# Substitutions in a minibinder against ribonuclease P

The target is ribonuclease P from Clostridium.

Target sequence: MRTIYKNPKELGACLRDIVDLYRDDLMTYEKLSDKVIKIVDSNVERFFKNGDVEIKIANILEEDRIAIIKDILDKNN

Starting binder sequence: DNNMTKEEKIERILELLPLAIKQAEKEKVYDLKNGAINVYKQIKSGTPESLKDALIAMKVAYLDAVDEVSEETQSIMHEILENAREFMQ

Here is the predicted structure of the unmutated complex.
């Protein structure tokens, strides 16, 4: 599948970089939301561990980007 | 993390760019292909500013298509972008 990341660091870096494009006004919120949903849904067991963002991914994203991602995921519920 | 010198990072990017160009051509992601070719040109004959601009444009082209490209393309681009981070500041 095109959105499967086997490496947690690559998954984390991808999500960090698309959030940063949005924050830099180089990607719209709508496109950010679509990509976050597709990528996280395809990697759910790698992204979440015990109900939280996996530690390697969380260290890459940091709290501010995690908040943006979680808000997107909550609204798509 | 990456402990390489600036020169080593540029050399690694130059090694990977032909692979990224080949993948982008094969997968018909032409904005990424053209962005990668331009990064290669700016490394060879550009300024620090023109290289920064080229890297940002390639990054945008890639991330705009990131959910449409193969895992191989994603892995190549991940390594390119990690080596490129300090040159985009």
């Amino acid at each position: 599948m095109r959105t499967i990341y086997k490496n947690p660091k690559e998954l984390g870096a991808c999500l960090r970089d698309i959030v940063d494009l949005y924050r830099d006004d180089l990607m719209t919120y709508e496109k950010l939301s679509d990509k976050v949903i597709k990528i996280v849904d395809s990697n759910v067991e790698r992204f979440f561990k015990n109900g939280d963002v996996e530690i390697k991914i969380a260290n890459i994203l940091e709290e501010d980007r995690i908040a943006i991602i979680k808000d997107i995921l909550d609204k798509n519920n | 993390d990456n402990n390489m010198t600036k020169e080593e990072k540029i050399e690694r990017i130059l090694e990977l760019l032909p692979l990224a160009i080949k993948q982008a051509e094969k997968e018909k992601v032409y904005d990424l292909k053209n962005g990668a070719i331009n990064v290669y040109k700016q490394i060879k004959s550009g300024t620090p500013e023109s290289l920064k601009d080229a890297l940002i444009a390639m990054k945008v082209a890639y991330l705009d298509a990131v959910d449409e490209v193969s895992e191989e393309t994603q892995s190549i681009m991940h390594e390119i972008l990690e080596n490129a981070r300090e040159f985009m500041q």

All structures and binding effects here are computed rather than measured, and may be mistaken.

## Step 1: valine 60 to isoleucine

Q: What does a slightly larger side chain do here on the binder's helix 3?

A: It is expected to hurt binding. Val60 rests against the target's Leu21 and Leu26, whereas isoleucine keeps only Leu26, suggesting a poorer fit. The starting design remains the baseline, the best design so far.

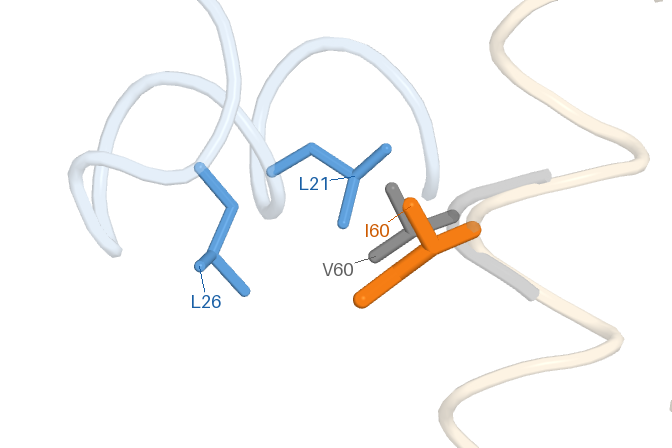
Valine 60 (gray) to isoleucine (orange), with target Leu21 and Leu26 (blue). Each close-up shows one of several predicted models, with close polar atoms joined by dashes; the description keeps to bonds found in a majority of the models.

## Step 2: histidine 78 to glutamate, arginine 85 to glutamate

Q: How does a more acidic helix 4 fare?

A: Predicted binding falls sharply. His78 lay against target Glu10, and Arg85 formed a salt bridge with target Asp17. The variant cannot be placed reliably, but both glutamates would plausibly face repulsion.

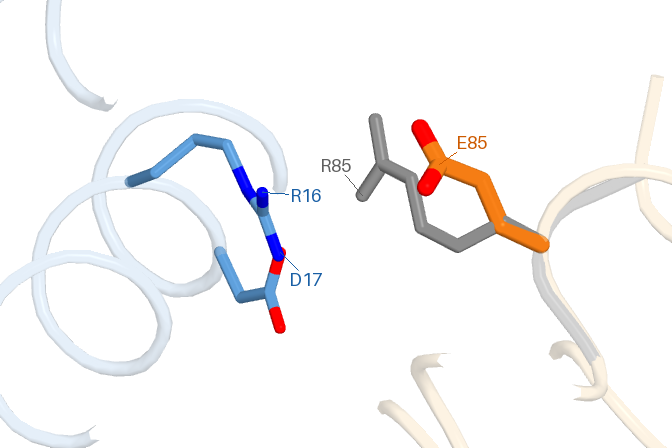
Arginine 85 to glutamate, overlaid on the earlier pose, with target Arg16 and Asp17.

## Step 3: threonine 73 to valine

Q: What comes of trading a hydroxyl for a methyl on helix 4?

A: The substitution is expected to help, and Val73 joins the baseline. Neither residue touches the target consistently, so contacts do not explain the gain.

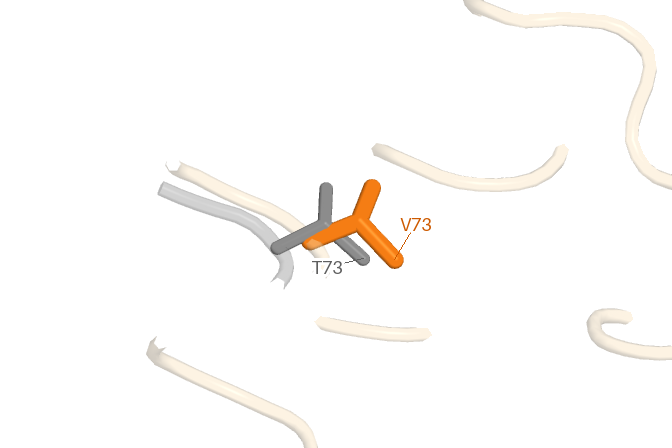
Threonine 73 to valine, with no target residue close enough to show.

## Step 4: valine 60 to isoleucine, histidine 78 to glutamate

Q: How do these substitutions behave together?

A: They are predicted to diminish binding greatly, leaving no dependable bound arrangement. Ile60 was already unfavorable alone, and Glu78 may add repulsion from target Glu10.

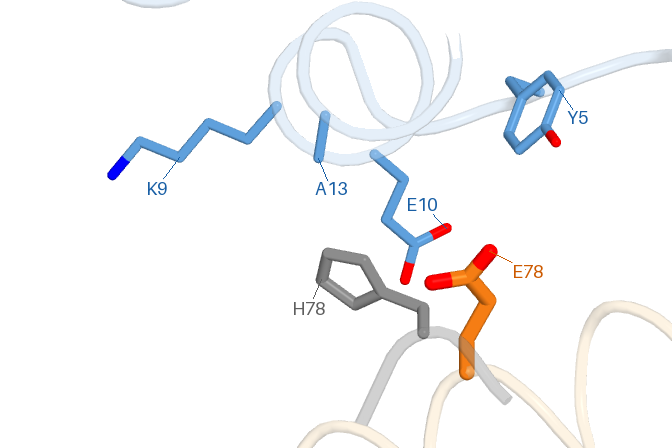
Histidine 78 to glutamate, with target Tyr5, Lys9, Glu10 and Ala13.

## Step 5: leucine 63 to methionine, histidine 78 to valine

Q: What do these nonpolar replacements on helices 3 and 4 do?

A: They are expected to hurt badly. Met63 keeps leucine's contacts with target Asp17, Ile18 and Leu21, but Val78 loses target Glu10, perhaps because it is too short. A new salt bridge from binder Lys59 to target Asp17 and a hydrogen bond from binder Gln74 to target Tyr5 apparently fail to compensate. Either substitution could be responsible.

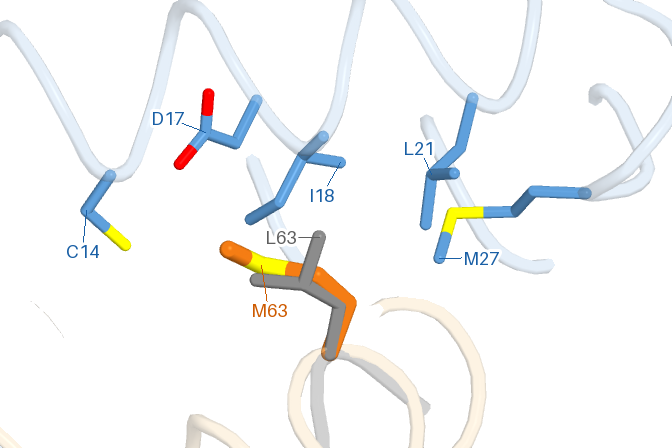
Leucine 63 to methionine, with target Asp17, Ile18 and Leu21.

## Step 6: glutamate 82 to aspartate

Q: Does the length of this helix 4 acid matter?

A: Shortening it is predicted to diminish binding sharply. Glu82 forms a salt bridge with target Arg16, despite the like charge of target Asp17 nearby. Aspartate makes no lasting contact, probably for lack of reach.

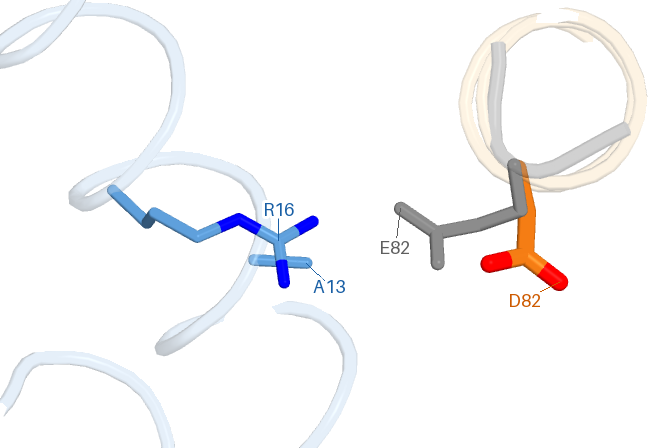
Glutamate 82 to aspartate, with target Ala13 and Arg16.

## Step 7: leucine 63 to arginine, arginine 85 to lysine

Q: What follows from adding one basic residue and exchanging another?

A: The pair is expected to hurt greatly, and the binder's placement becomes uncertain. Pushing a charge against the target's nonpolar Ile18 and Leu21 is a likely cost, though Lys85 may contribute.

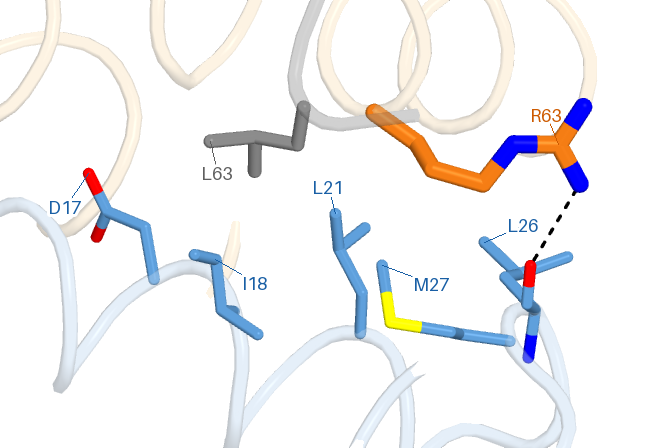
Leucine 63 to arginine, with target Asp17, Ile18 and Leu21.

## Step 8: aspartate 64 to glutamine

Q: How does a longer, neutral side chain fare on helix 3?

A: Predicted binding drops steeply. The salt bridge to target Lys31 gives way to a hydrogen bond with the backbone of target Leu26. Binder Val60 also loses its hold on target Leu21 and Leu26, so glutamine may disturb the neighboring packing.

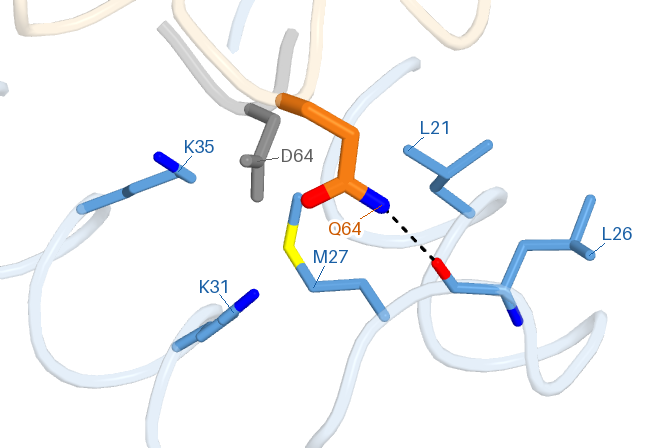
Aspartate 64 to glutamine, with target Leu21, Leu26, Lys31 and Lys35.

## Step 9: aspartate 67 to isoleucine

Q: What happens when this helix 3 acid becomes hydrophobic?

A: It is predicted to boost binding greatly, and Ile67 enters the baseline. Aspartate formed salt bridges with target Lys35 and Lys38 but sat near target Asp34. Isoleucine nestles against the target's Thr3, Lys38 and Ile39. Nonpolar packing and relief from repulsion seem to outweigh the lost bridges.

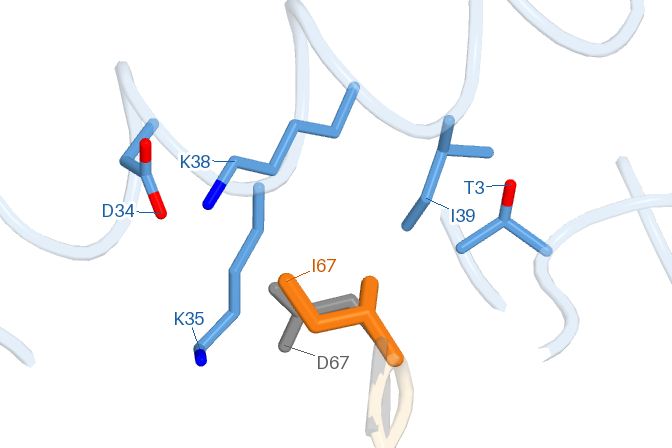
Aspartate 67 to isoleucine, with target Thr3, Asp34, Lys35, Lys38 and Ile39.

## Step 10: glutamate 68 to phenylalanine, leucine 81 to arginine

Q: What do a ring on helix 3 and a positive charge on helix 4 bring?

A: Predicted binding is about the same, so the baseline stands. Arg81 bonds to target Asp17 and the backbone of target Ala13, but approaches the positive target Arg16. Position 68 loses target Met1, and binder Lys59 leaves target Asp17 and Leu21. Gains and losses may cancel.

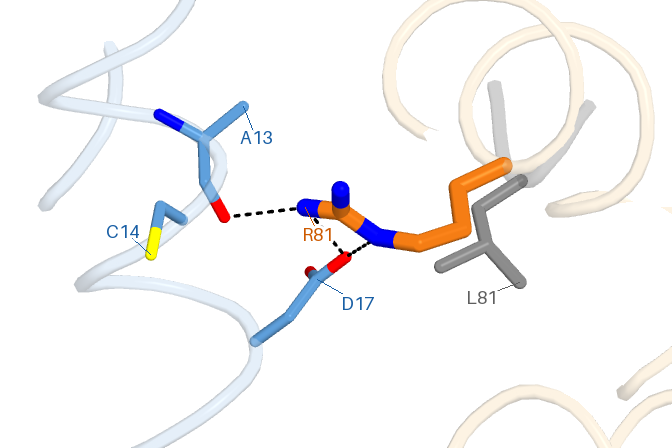
Leucine 81 to arginine, with target Ala13, Cys14 and Asp17.

## Step 11: isoleucine 67 to tyrosine, glutamate 82 to aspartate

Q: How does a bulky ring combine with the shorter acid?

A: The combination is expected to hurt severely, and no reliable complex emerges. Tyrosine may crowd target Lys38 and Ile39, but Asp82 was costly alone earlier, so the cause is unclear.

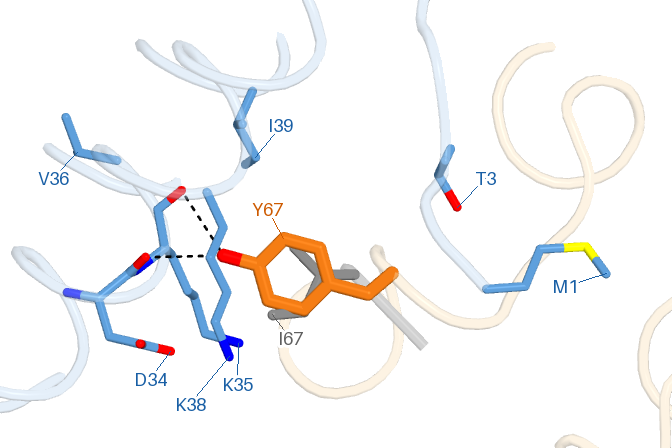
Isoleucine 67 to tyrosine, with target Thr3, Lys38 and Ile39.

## Step 12: proline 48 to serine, glutamate 82 to aspartate

Q: What if the shorter acid accompanies a serine in helix 3?

A: This is predicted to diminish binding. Neither residue at 48 steadily contacts the target, while Asp82 again gives up target Arg16. That lost bridge is a plausible cause, though it is not isolated here.

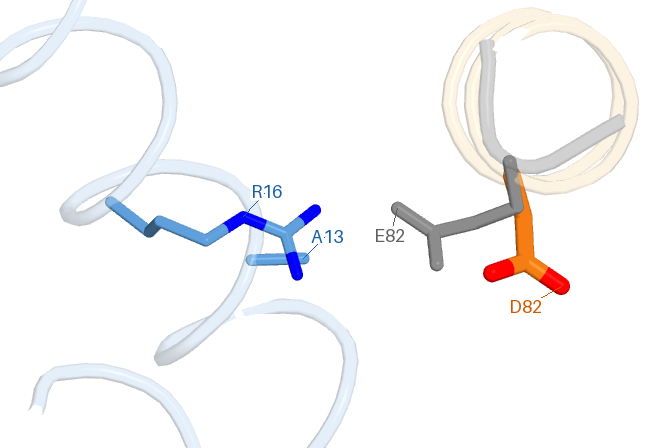
Glutamate 82 to aspartate, beside target Ala13 and Arg16.

## Step 13: aspartate 64 to asparagine

Q: What does removing the charge at similar size do?

A: It is expected to make little difference, and the baseline keeps Asp64. The bridge to target Lys31 disappears, while the binder's backbone still hydrogen-bonds to target Lys35. Glutamine's penalty on an earlier baseline may therefore reflect length more than charge.

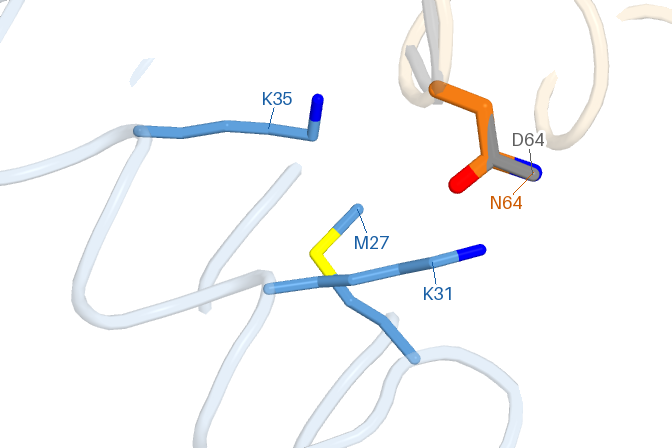
Aspartate 64 to asparagine, with target Met27, Lys31 and Lys35.

## Step 14: isoleucine 67 to asparagine, leucine 81 to lysine

Q: How do polar residues fare at these hydrophobic positions?

A: They are predicted to diminish binding greatly, with no trustworthy placement. Leu81 only grazed target Asp17, so losing Ile67's packing seems the likelier cause, though lysine may share the blame.

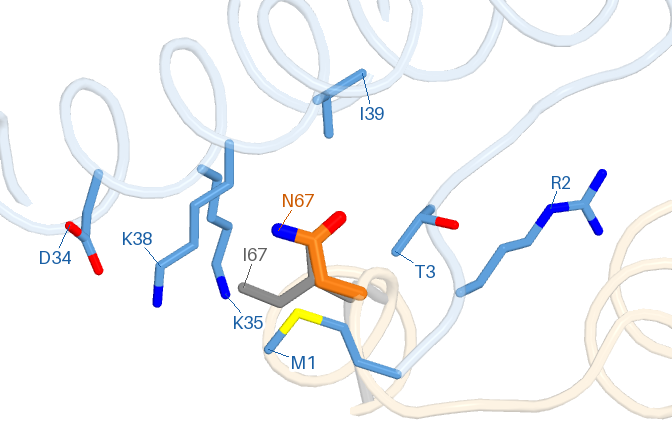
Isoleucine 67 to asparagine, with target Thr3, Lys38 and Ile39.

## Step 15: isoleucine 67 to aspartate, serine 75 to aspartate

Q: What comes of restoring one acid and adding another on helix 4?

A: Together they are expected to hurt badly. Asp67 regains its bridges to target Lys35 and Lys38 but loses the packing against target Thr3 and Ile39. Where Ser75 brushed target Glu10, Asp75 brings a like charge. Both may contribute.

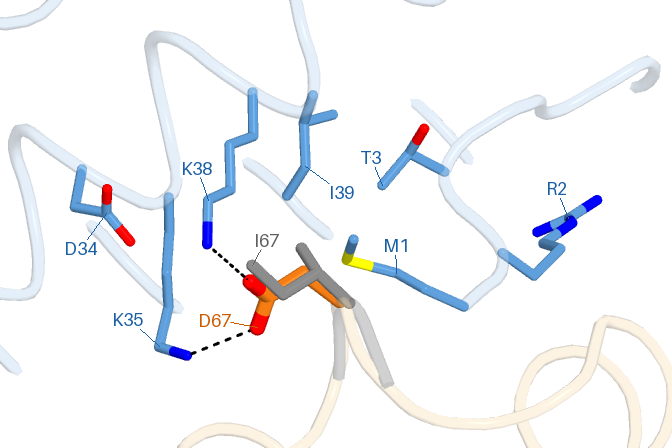
Isoleucine 67 to aspartate, with target Thr3, Lys35, Lys38 and Ile39.

## Step 16: glutamine 74 to arginine, histidine 78 to phenylalanine

Q: What do these substitutions, a turn apart on helix 4, do?

A: They are predicted to boost binding, and both join the baseline. Arg74 keeps target Tyr5, adds target Thr3, and hydrogen-bonds to the target backbone at Ile4 instead of Arg2. Phe78 covers the target's Lys9 and Ala13 as well as Glu10, and binder Ile67 gains target Lys35. Broader packing probably helps, but neither substitution can be credited alone.

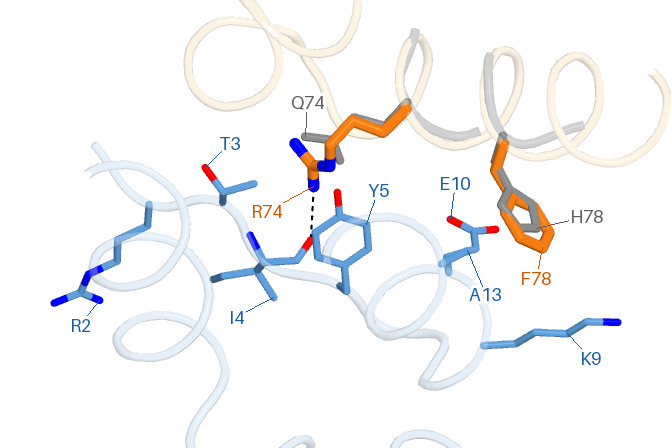
Glutamine 74 to arginine and histidine 78 to phenylalanine, with target Thr3, Ile4, Tyr5, Lys9, Glu10 and Ala13.

## Step 17: glutamate 82 to aspartate

Q: How does the shorter acid fare on this baseline?

A: Predicted binding is essentially unchanged, and Glu82 stays. The bridge to target Arg16 is lost as before, so that contact cannot explain the differing outcomes. Better packing elsewhere may make it dispensable.

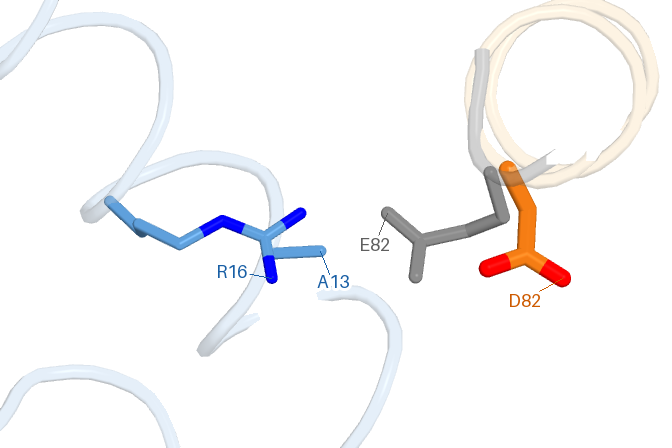
Glutamate 82 to aspartate, near target Ala13 and Arg16.

## The final design

The best design comes from step 16 and carries Ile67, Val73, Arg74 and Phe78. It is predicted to bind far better than the start, with a confidently modelled interface.

Final sequence: DNNMTKEEKIERILELLPLAIKQAEKEKVYDLKNGAINVYKQIKSGTPESLKDALIAMKVAYLDAVIEVSEEVRSIMFEILENAREFMQ

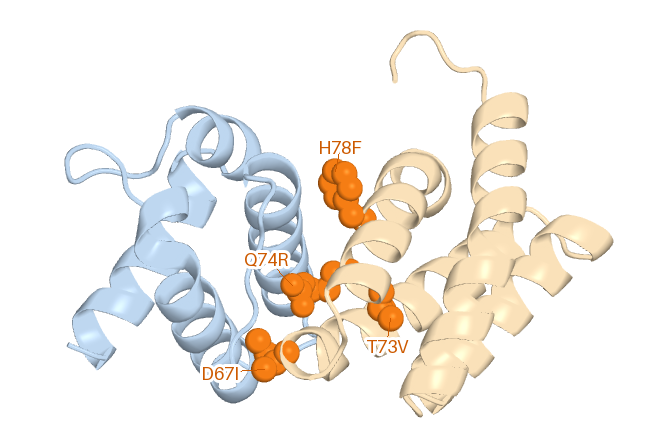
The final complex, with the target pale blue, the binder pale orange and the substituted side chains as orange spheres.

## What this target wants

On binder helix 3, the predictions favor well-fitted nonpolar side chains: Val60 and Leu63 on the target's Ile18, Leu21 and Leu26 patch, and especially Ile67 against target Lys35, Lys38 and Ile39. Position 64 suits a short polar residue, either aspartate or asparagine.

On helix 4, they favor Val73, along with Arg74 and Phe78 together over the target's stretch from Thr3 to Ala13. Glu82 and Arg85 complement target Arg16 and Asp17, although the need for Glu82 depends on the rest of the design.

The predictions argue against isoleucine at 60 and glutamine at 64. Less certainly, because these came in pairs, they disfavor acids facing target Glu10 or Asp17, arginine at 63, valine at 78, and asparagine or tyrosine at 67.